# An antibody against a DUF982 protein

The target is a DUF982 domain-containing protein from Mesorhizobium, possibly just one domain of it. The site combines a helical face, including Q28, L40, I43 and D47, with the loop from P30 to D35.

Target sequence: MTAFPITIYLNHRPMVVASIADAAKALQQPWPFMDKPSRLEAIRMVDECLAGHCSLHAAIAAFQTTATEQRLLKRKPPSIGLKKFDRVAEDLM

Starting antibody Fv: VH: QVQLVQSGSEVKKPGASVKVSCKASGYTFTDYFMSWVRQAPGQGLEWMGWIRPQYGETKYGNNLQGRVTVTTDTSTATAYMEVRSLTSDDTAVYYCARDEFEGIYNDIDVWGQGTLVTVSS VL: DVVMTQSPLSLPVTLGQPASISCRSSQSLLFFLGNKYLNWFQQRPGQSPRRLIYKGSNRDSGVPDRFSGSGSGTTFTLKISRVEAEDVGIYYCMQGLQSTATFGQGTKVEIK

The two are predicted to dock like this:
């Protein structure tokens, strides 16, 4: 279950993470939570892998763990009630 | 033109609280973090924490846990920092500073003018 | 916690001469294929700090080219090629890795 490619939805846009380099690029973007321990651990593990000092499998697992914790593996549904749609309908009335 | 304009100086008694405001202009407020840094008279800079206005996420320095709260009001593009239970060791100039947090790295680029808070009996 | 150590803490210089300030971190600031996560700030007397250098060696907008940053890993240097009167002040290095920030103690540059 812990293998590339991994598709994540960062800022509501899909990103295919097919390598440790792709994971590093993903981690260099804003996430929903910047200071979660699992994210900080993934940053450390991915950096060690780029330097050639890691188990690839362990780094992939760390990345997937934090992506899962931050709910990035699935496209998020729209806000409840579609408040923007409700306002537009109300304005047209 | 990026500007951070802070509230005026304050004199407080020990045990009181102080709340400093920082009004941002010239950029999209929710695109950047805001850091707070203080400087005691004749001393160096001490990072206090940051806030992410978009989501309200915060991080605080180890020496200030429990006494410091940072908040924002995105409708007015204003950040706030409150220090509770003041002691004379809290006498300092308090700065807000814009922080371009690029995923793994804080990058403080623009500073407010500073707010002197004096705590005296 | 990352500890940032500056040297010297006081730097009297002669106008027109070079100045050099060292900053050492307790951990490597080299991350993700060579990014150097260190900034330099200048604080003139009575003023707020101002960013001079970001990511180890990039001058901020409006910073004169007499200022340069160098170094990698744990050791970083700020150089002023020819000190001018307006360069008087306190200089700080800062690391900003992994959601925290830590400043060096500061180096006071003054004209002797």
């Amino acid at each position: 279950m812990t293998a590339f490619p991994i598709t994540i939805y960062l800022n509501h846009r899909p990103m295919v993470v097919a390598s440790i380099a792709d994971a590093a690029k993903a981690l260099q973007q804003p996430w929903p939570f910047m200071d979660k321990p699992s994210r900080l651990e993934a940053i450390r593990m991915v950096d060690e892998c780029l330097a050639g000092h890691c188990s690839l499998h362990a780094a992939i697992a760390a990345f997937q763990t934090t992506a899962t914790e931050q709910r990035l593996l699935k496209r998020k549904p729209p806000s409840i009630g579609l408040k923007k749609f409700d306002r537009v309908a109300e304005d047209l009335m | 033109q990026v500007q951070l304009v802070q509230s005026g100086s304050e004199v407080k008694k020990p045990g009181a609280s102080v709340k400093v405001s920082c009004k941002a202009s010239g950029y999209t407020f929710t695109d950047y973090f805001m850091s707070w840094v203080r400087q005691a008279p004749g001393q160096g800079l001490e990072w206090m924490g940051w806030i992410r206005p978009q989501y309200g996420e915060t991080k605080y320095g180890n020496n200030l846990q429990g006494r410091v709260t940072v908040t924002t009001d995105t409708s007015t593009a204003t950040a706030y920092m409150e220090v509770r239970s003041l002691t004379s060791d809290d006498t300092a100039v308090y700065y807000c500073a814009r922080d371009e947090f690029e995923g793994i790295y804080n990058d403080i680029d623009v500073w407010g003018q500073g707010t002197l808070v004096t705590v005296s009996s | 916690d990352v500890v940032m150590t500056q040297s010297p803490l006081s730097l009297p210089v002669t106008l027109g001469q070079p100045a050099s300030i060292s900053c050492r971190s307790s951990q490597s600031l080299l991350f993700f294929l060579g990014n150097k996560y260190l900034n330099w700030f200048q604080q003139r007397p009575g003023q707020s700090p101002r960013r001079l250098i970001y990511k180890g060696s990039n001058r901020d907008s409006g910073v004169p080219d007499r200022f340069s940053g160098s170094g990698s890993g744990t050791t970083f240097t700020l150089k002023i090629s020819r000190v001018e009167a307006e360069d008087v002040g306190i200089y700080y290095c800062m690391q900003g890795l992994q959601s925290t920030a830590t400043f060096g103690q500061g180096t006071k540059v003054e004209i002797k």

Numbering is sequential along each chain, and antibody residues are marked heavy or light. Every structure and effect on binding here comes from computation, not experiment. Each design modifies the working design, the best so far, and is compared with it.

## The central loop and helical face

The first design combines heavy R52N+G103D+I104F with light S99L. Originally, heavy R52 hydrogen-bonds to the backbone of target W31 and P32, the heavy G103 backbone to target R39, and light S99 to target D35, while heavy I104 rests on target I43. The binder ends up with far worse predicted binding. No reliable pose emerges, so no single swap can be blamed.

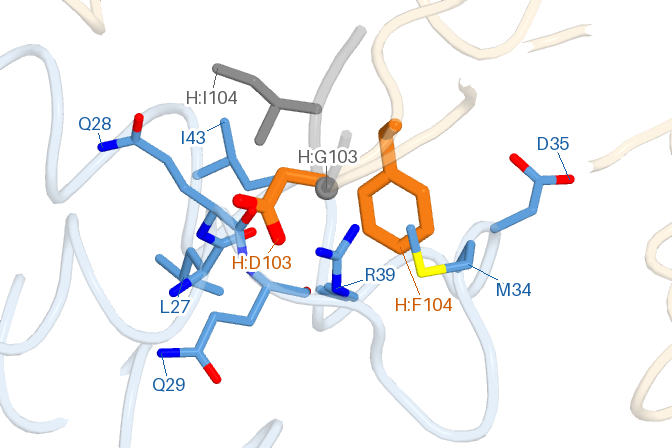
Heavy G103D+I104F on the earlier pose near target R39 and I43, with old side chains gray, new ones orange and target residues blue. These views use one predicted model apiece and draw its polar contacts as dashes; the text counts only contacts that most of the models share.

Next comes heavy G103N with light F31L+F32Y+S99N. Light F31 touches target I43 and D47, and light F32 lies across the helices, including target A24, L27 and V46. Predicted affinity is greatly diminished. The pose is uncertain; perhaps a hydroxyl suits this greasy patch poorly, though the other swaps could be responsible.

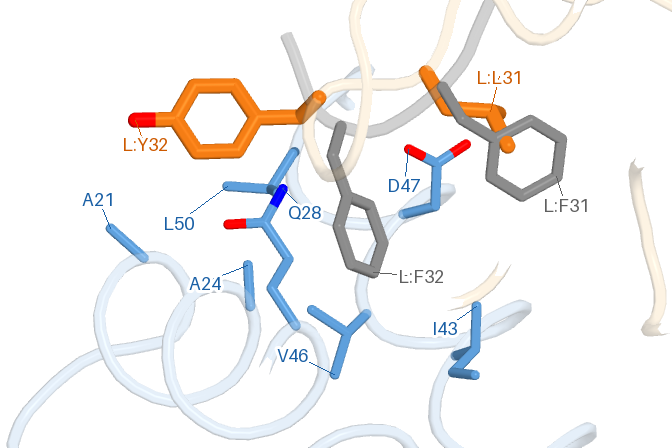
Light F31L+F32Y near target A24, I43, V46 and D47.

Light Y37R replaces a tyrosine that only grazes target Q28. It is predicted to underperform the working design badly. No dependable pose forms, which so faint a contact does not explain.

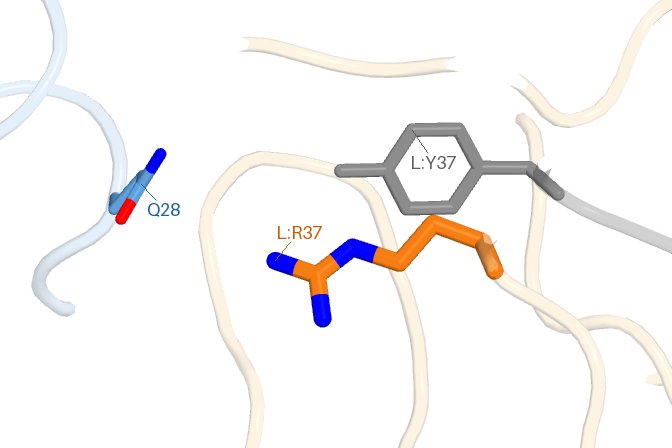
Light Y37R near target Q28.

Light N35I changes another residue at the edge of target Q28. The binder is expected to bind far worse. Its placement is unclear, and the asparagine may matter more for shaping CDR-L1 than for contact.

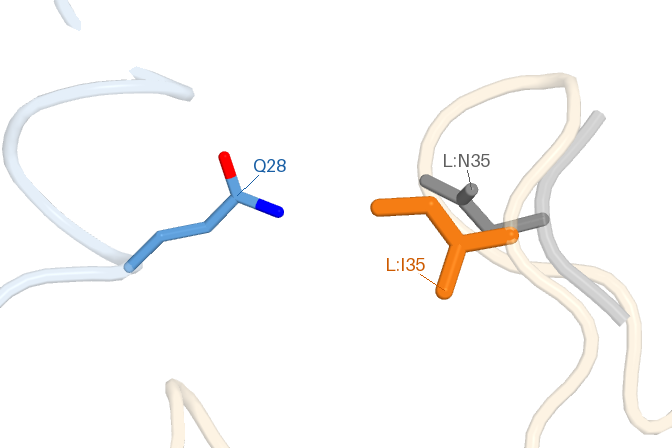
Light N35I near target Q28.

Heavy E102Q+I104P comes with light L30S+N35L. Heavy I104 touches target I43, heavy E102 and light N35 brush target Q28, and light L30 brushes target D47. Computed affinity falls steeply. Without a trustworthy pose, the cause stays open.

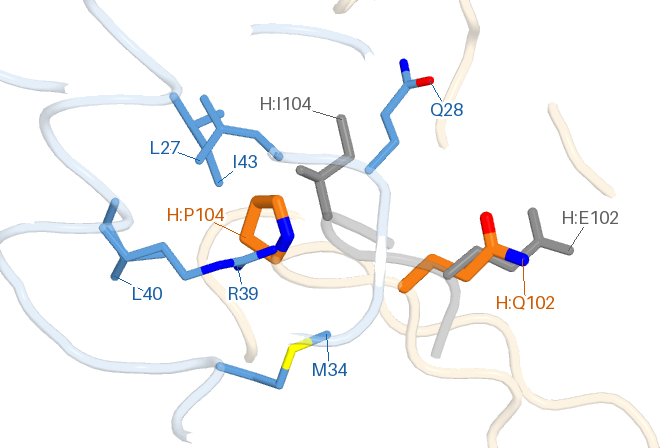
Heavy E102Q+I104P near target Q28, L40 and I43.

## Around target L40, M34 and the helices

Light Q98I replaces a CDR-L3 glutamine that skims target L40 and I43. It is predicted to outperform the working design, and takes its place. The isoleucine settles against target L40, probably because a nonpolar side chain covers leucine without burying a polar amide.

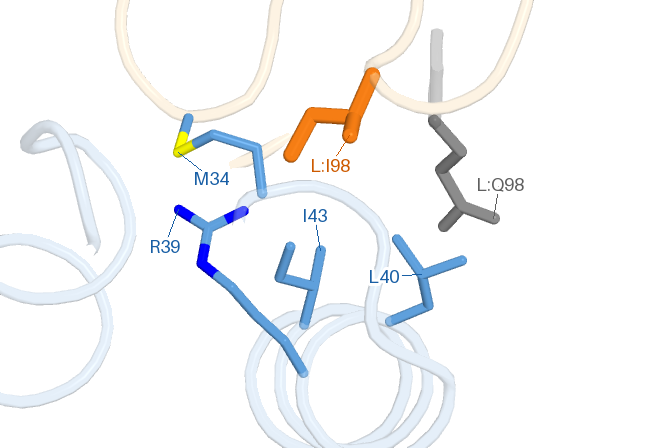
Light Q98I near target M34, L40 and I43.

Heavy F101V exchanges a CDR-H3 ring that leans on target M34. The binder ends up with worse predicted binding. Valine hardly reaches the methionine, suggesting it is too short in this pose.

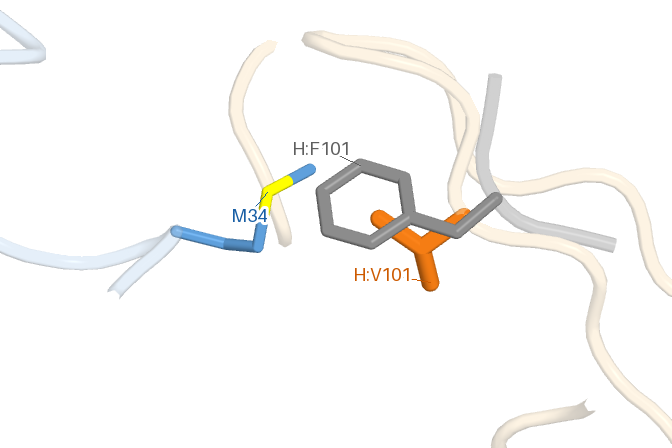
Heavy F101V near target M34.

Heavy Y55S+K59Y is paired with light F32S+L33I. Heavy Y55 grazes target P32, heavy K59 forms a salt bridge with target D35, light F32 covers the helical patch, and light L33 touches target L50. Predicted affinity is sharply diminished. No pose is convincing; losing the ring and losing the charge pair are both plausible causes.

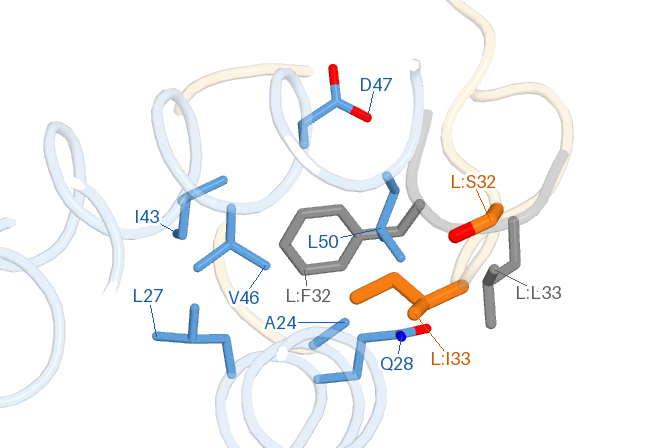
Light F32S+L33I on the earlier pose near target L27, V46 and L50.

## CDR-H2 and the target's loops

In heavy R52N+Q54H+D99S+F101V, heavy R52 starts out bonded to the target's loop backbone and heavy F101 against target M34, while heavy Q54 and D99 have no stable target contact. The set is predicted to outperform the working design, and all four swaps carry forward.

The pose shifts. Heavy H54 packs against and hydrogen-bonds to target N11, whose backbone bonds to heavy Y55. Heavy F33 gains target P30, and heavy W50 moves from target D35 to M34, as other contacts with D35 loosen. Heavy N52 and V101 touch only lightly, and heavy S99 makes no lasting contact. The new grip on target N11 may drive the gain, but the swaps arrive together. Notice that a swap unfavorable alone, heavy F101V, can belong to a favorable set.

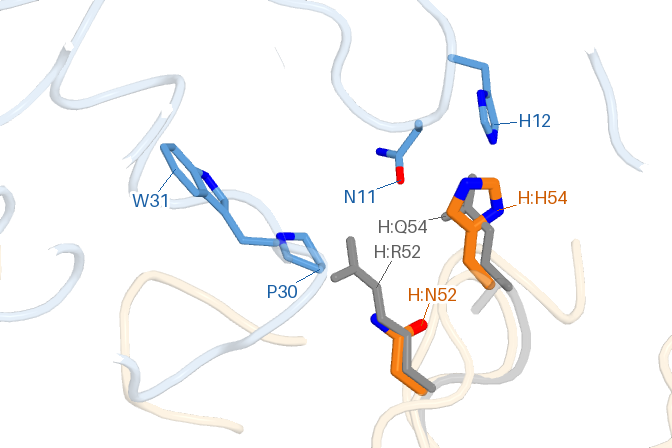
Heavy R52N+Q54H near target N11, H12, P30 and W31, with the old binder laid onto the new pose.

Light I98Y alters a residue that, since the shift, rests on target M34. Predicted affinity is about the same, and isoleucine stays. Tyrosine merely brushes target D35, but heavy H54 gains a hydrogen bond to target H12 and heavy E57 no longer sits near the like charge of target D35. These changes may offset the lost packing.

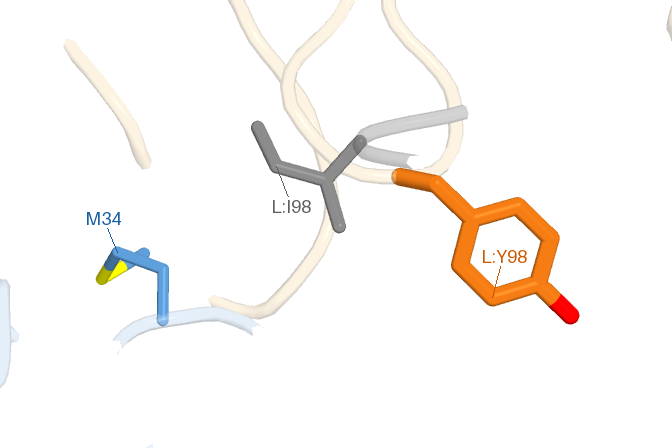
Light I98Y near target M34.

Heavy H54Q restores glutamine where histidine bonds to target N11. The binder is expected to bind worse. Glutamine makes only glancing contact, which isolates a contribution from histidine: its rigid ring probably supplies packing and a hydrogen bond together.

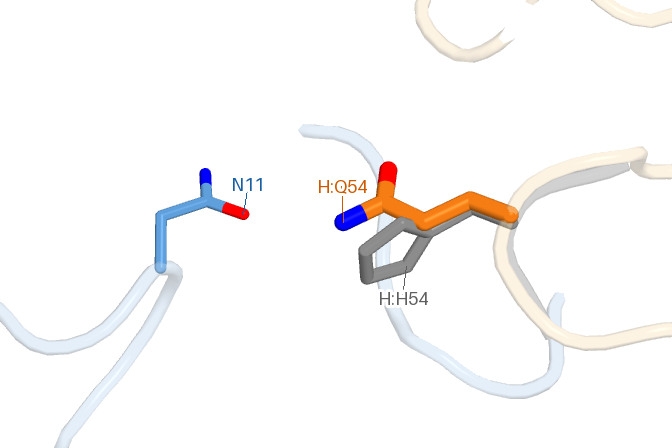
Heavy H54Q near target N11, with the old binder laid onto the new pose.

Heavy H54Q+V101F+I104P joins light I98Q. Beforehand, heavy H54 holds target N11, light I98 touches target M34, and heavy V101 and I104 sit loosely near that methionine. Computed affinity is diminished. Heavy F101 meets target M34, heavy P104 meets target I43, and light S99 bonds to target D35, but both glutamines make little or no steady contact. The gains apparently do not cover the losses.

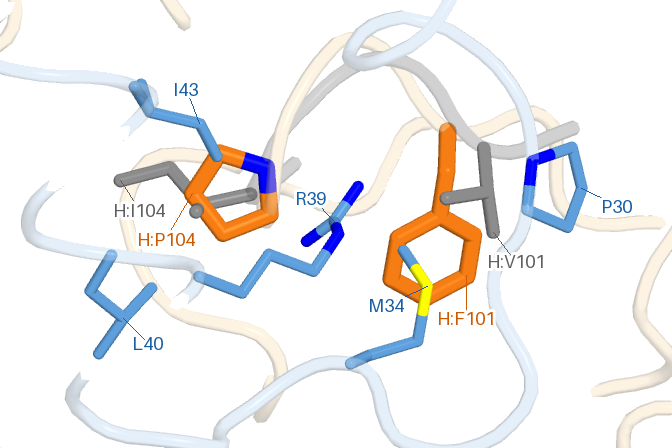
Heavy V101F+I104P near target P30, M34 and I43.

Heavy E57F replaces a glutamate that lies against target F33 and M34 and hydrogen-bonds to the latter's backbone, close to the negative target D35. It is predicted to underperform the working design by a wide margin. No credible pose remains. Phenylalanine cannot make that hydrogen bond, which may matter more than relieving repulsion.

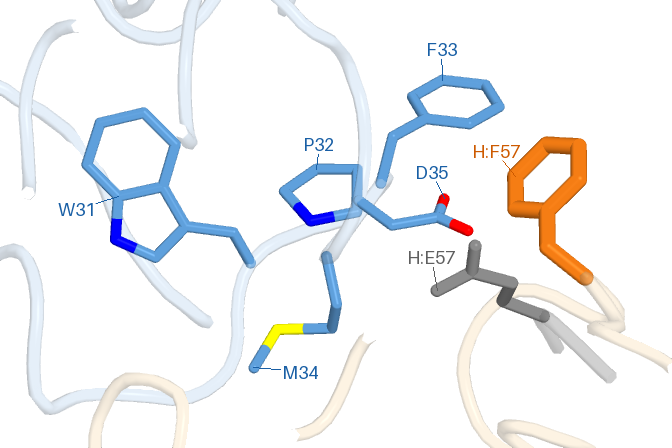
Heavy E57F near target F33, M34 and D35.

## CDR-H3 and the flanking contacts

Heavy I104L changes a side chain now only skimming target M34, R39, L40 and I43. The binder ends up with better predicted binding and becomes the working design. Leucine nestles against target L40 and I43, although heavy E57 loses its packing on target M34. Branching farther from the backbone likely lets leucine reach this nonpolar pair.

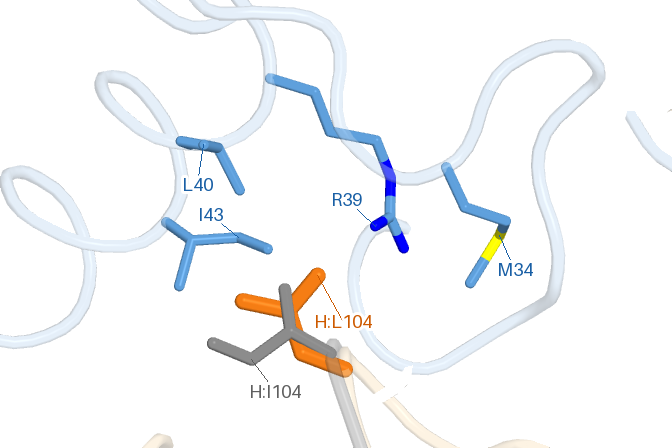
Heavy I104L near target L40 and I43.

Heavy L104D puts aspartate at that same contact with target L40 and I43. Predicted affinity drops greatly. Aspartate scarcely touches either, and heavy E102 loses its hold on target Q28. A short, charged side chain probably fits this greasy surface poorly, even with target R39 nearby.

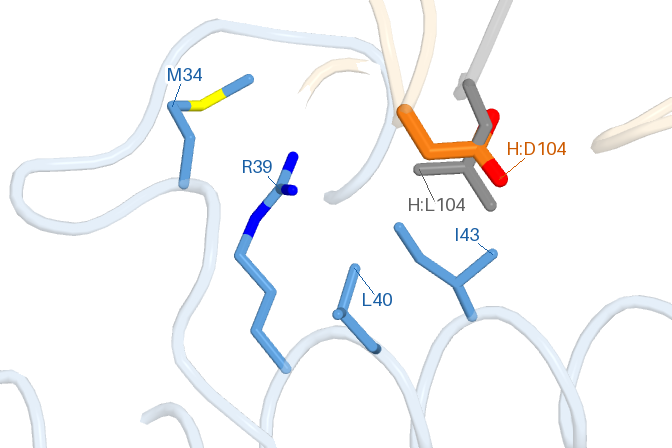
Heavy L104D near target R39, L40 and I43.

Heavy E57D+K59N accompanies light N35F+S99N. Heavy E57 bonds to the target M34 backbone and heavy K59 pairs with target D35, while light N35 and S99 graze target Q28 and D35, respectively. The set is predicted to fall far short of the working design. The pose is unresolved; shortening both heavy side chains may break their polar links, but neither swap is isolated.

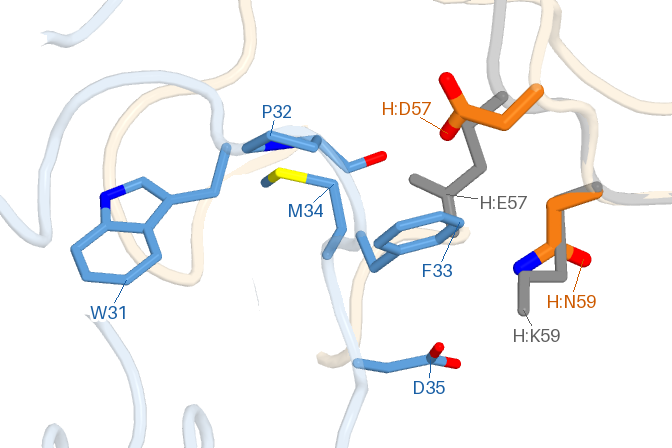
Heavy E57D+K59N on the earlier pose near target M34 and D35.

Heavy E102N replaces a glutamate that now packs against and hydrogen-bonds to target Q28. The binder is expected to bind worse. Asparagine just brushes that residue, probably for lack of reach, and new contact between light L33 and target L50 does not compensate.

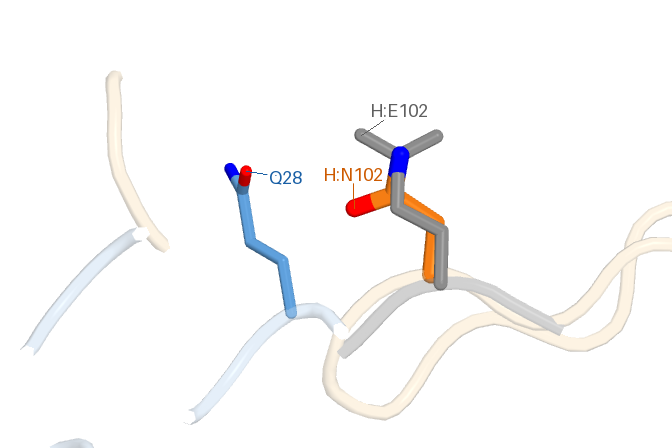
Heavy E102N near target Q28.

Heavy H54Y+Y55L+K59F comes with light F32V. Heavy H54 and Y55 hold the target's N11 loop, heavy K59 pairs with target D35, and light F32 spans the helices. Computed affinity is much diminished. No firm pose emerges, plausibly because several anchors change at once.

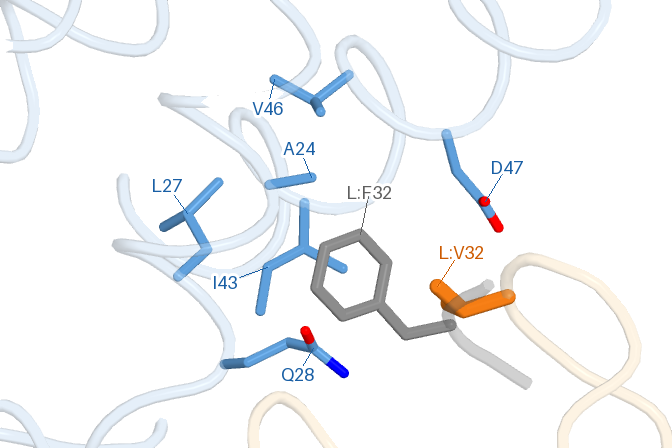
Light F32V on the earlier pose near target A24, L27, I43 and V46.

## What this target wants

The best design carries heavy R52N+Q54H+D99S+F101V+I104L and light Q98I. It is predicted to bind far better than the start, with a confidently modelled interface.

Final sequence: VH: QVQLVQSGSEVKKPGASVKVSCKASGYTFTDYFMSWVRQAPGQGLEWMGWINPHYGETKYGNNLQGRVTVTTDTSTATAYMEVRSLTSDDTAVYYCARSEVEGLYNDIDVWGQGTLVTVSS VL: DVVMTQSPLSLPVTLGQPASISCRSSQSLLFFLGNKYLNWFQQRPGQSPRRLIYKGSNRDSGVPDRFSGSGSGTTFTLKISRVEAEDVGIYYCMQGLISTATFGQGTKVEIK

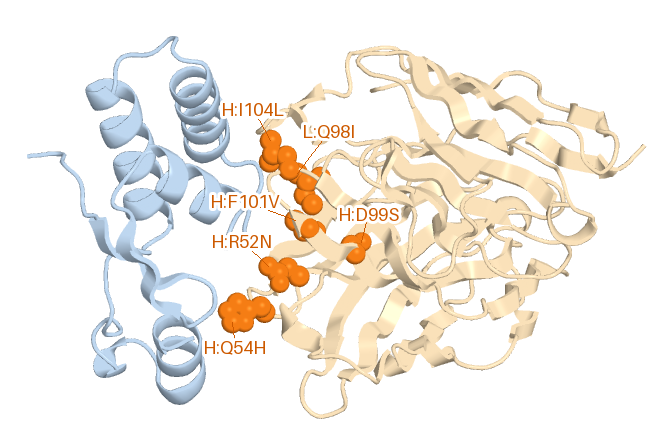
The final complex, target pale blue and binder pale orange, with side chains that differ from the start as orange spheres.

The predictions favor nonpolar side chains on the target's greasy surfaces: leucine at heavy 104 against target L40 and I43, and isoleucine or tyrosine at light 98, near the target's central loop. Heavy F33 and W50 cover target M34, heavy V101 meets target P30, and light F32 spans the helices, though light F32 is only ever changed alongside other residues.

Around these, the predictions favor well-placed hydrogen bonds: histidine at heavy 54 for target N11 and H12, and glutamates at heavy 57 and 102 for the target M34 backbone and Q28. The model also retains backbone-directed bonding from heavy Y55, backbone bonds from heavy G103, and the salt bridge from heavy K59 to target D35.

They disfavor aspartate at heavy 104, phenylalanine at heavy 57, glutamine at heavy 54 and a shortened heavy 102. They also favor leaving light N35 and Y37 alone, since even a residue with little target contact can be costly to replace.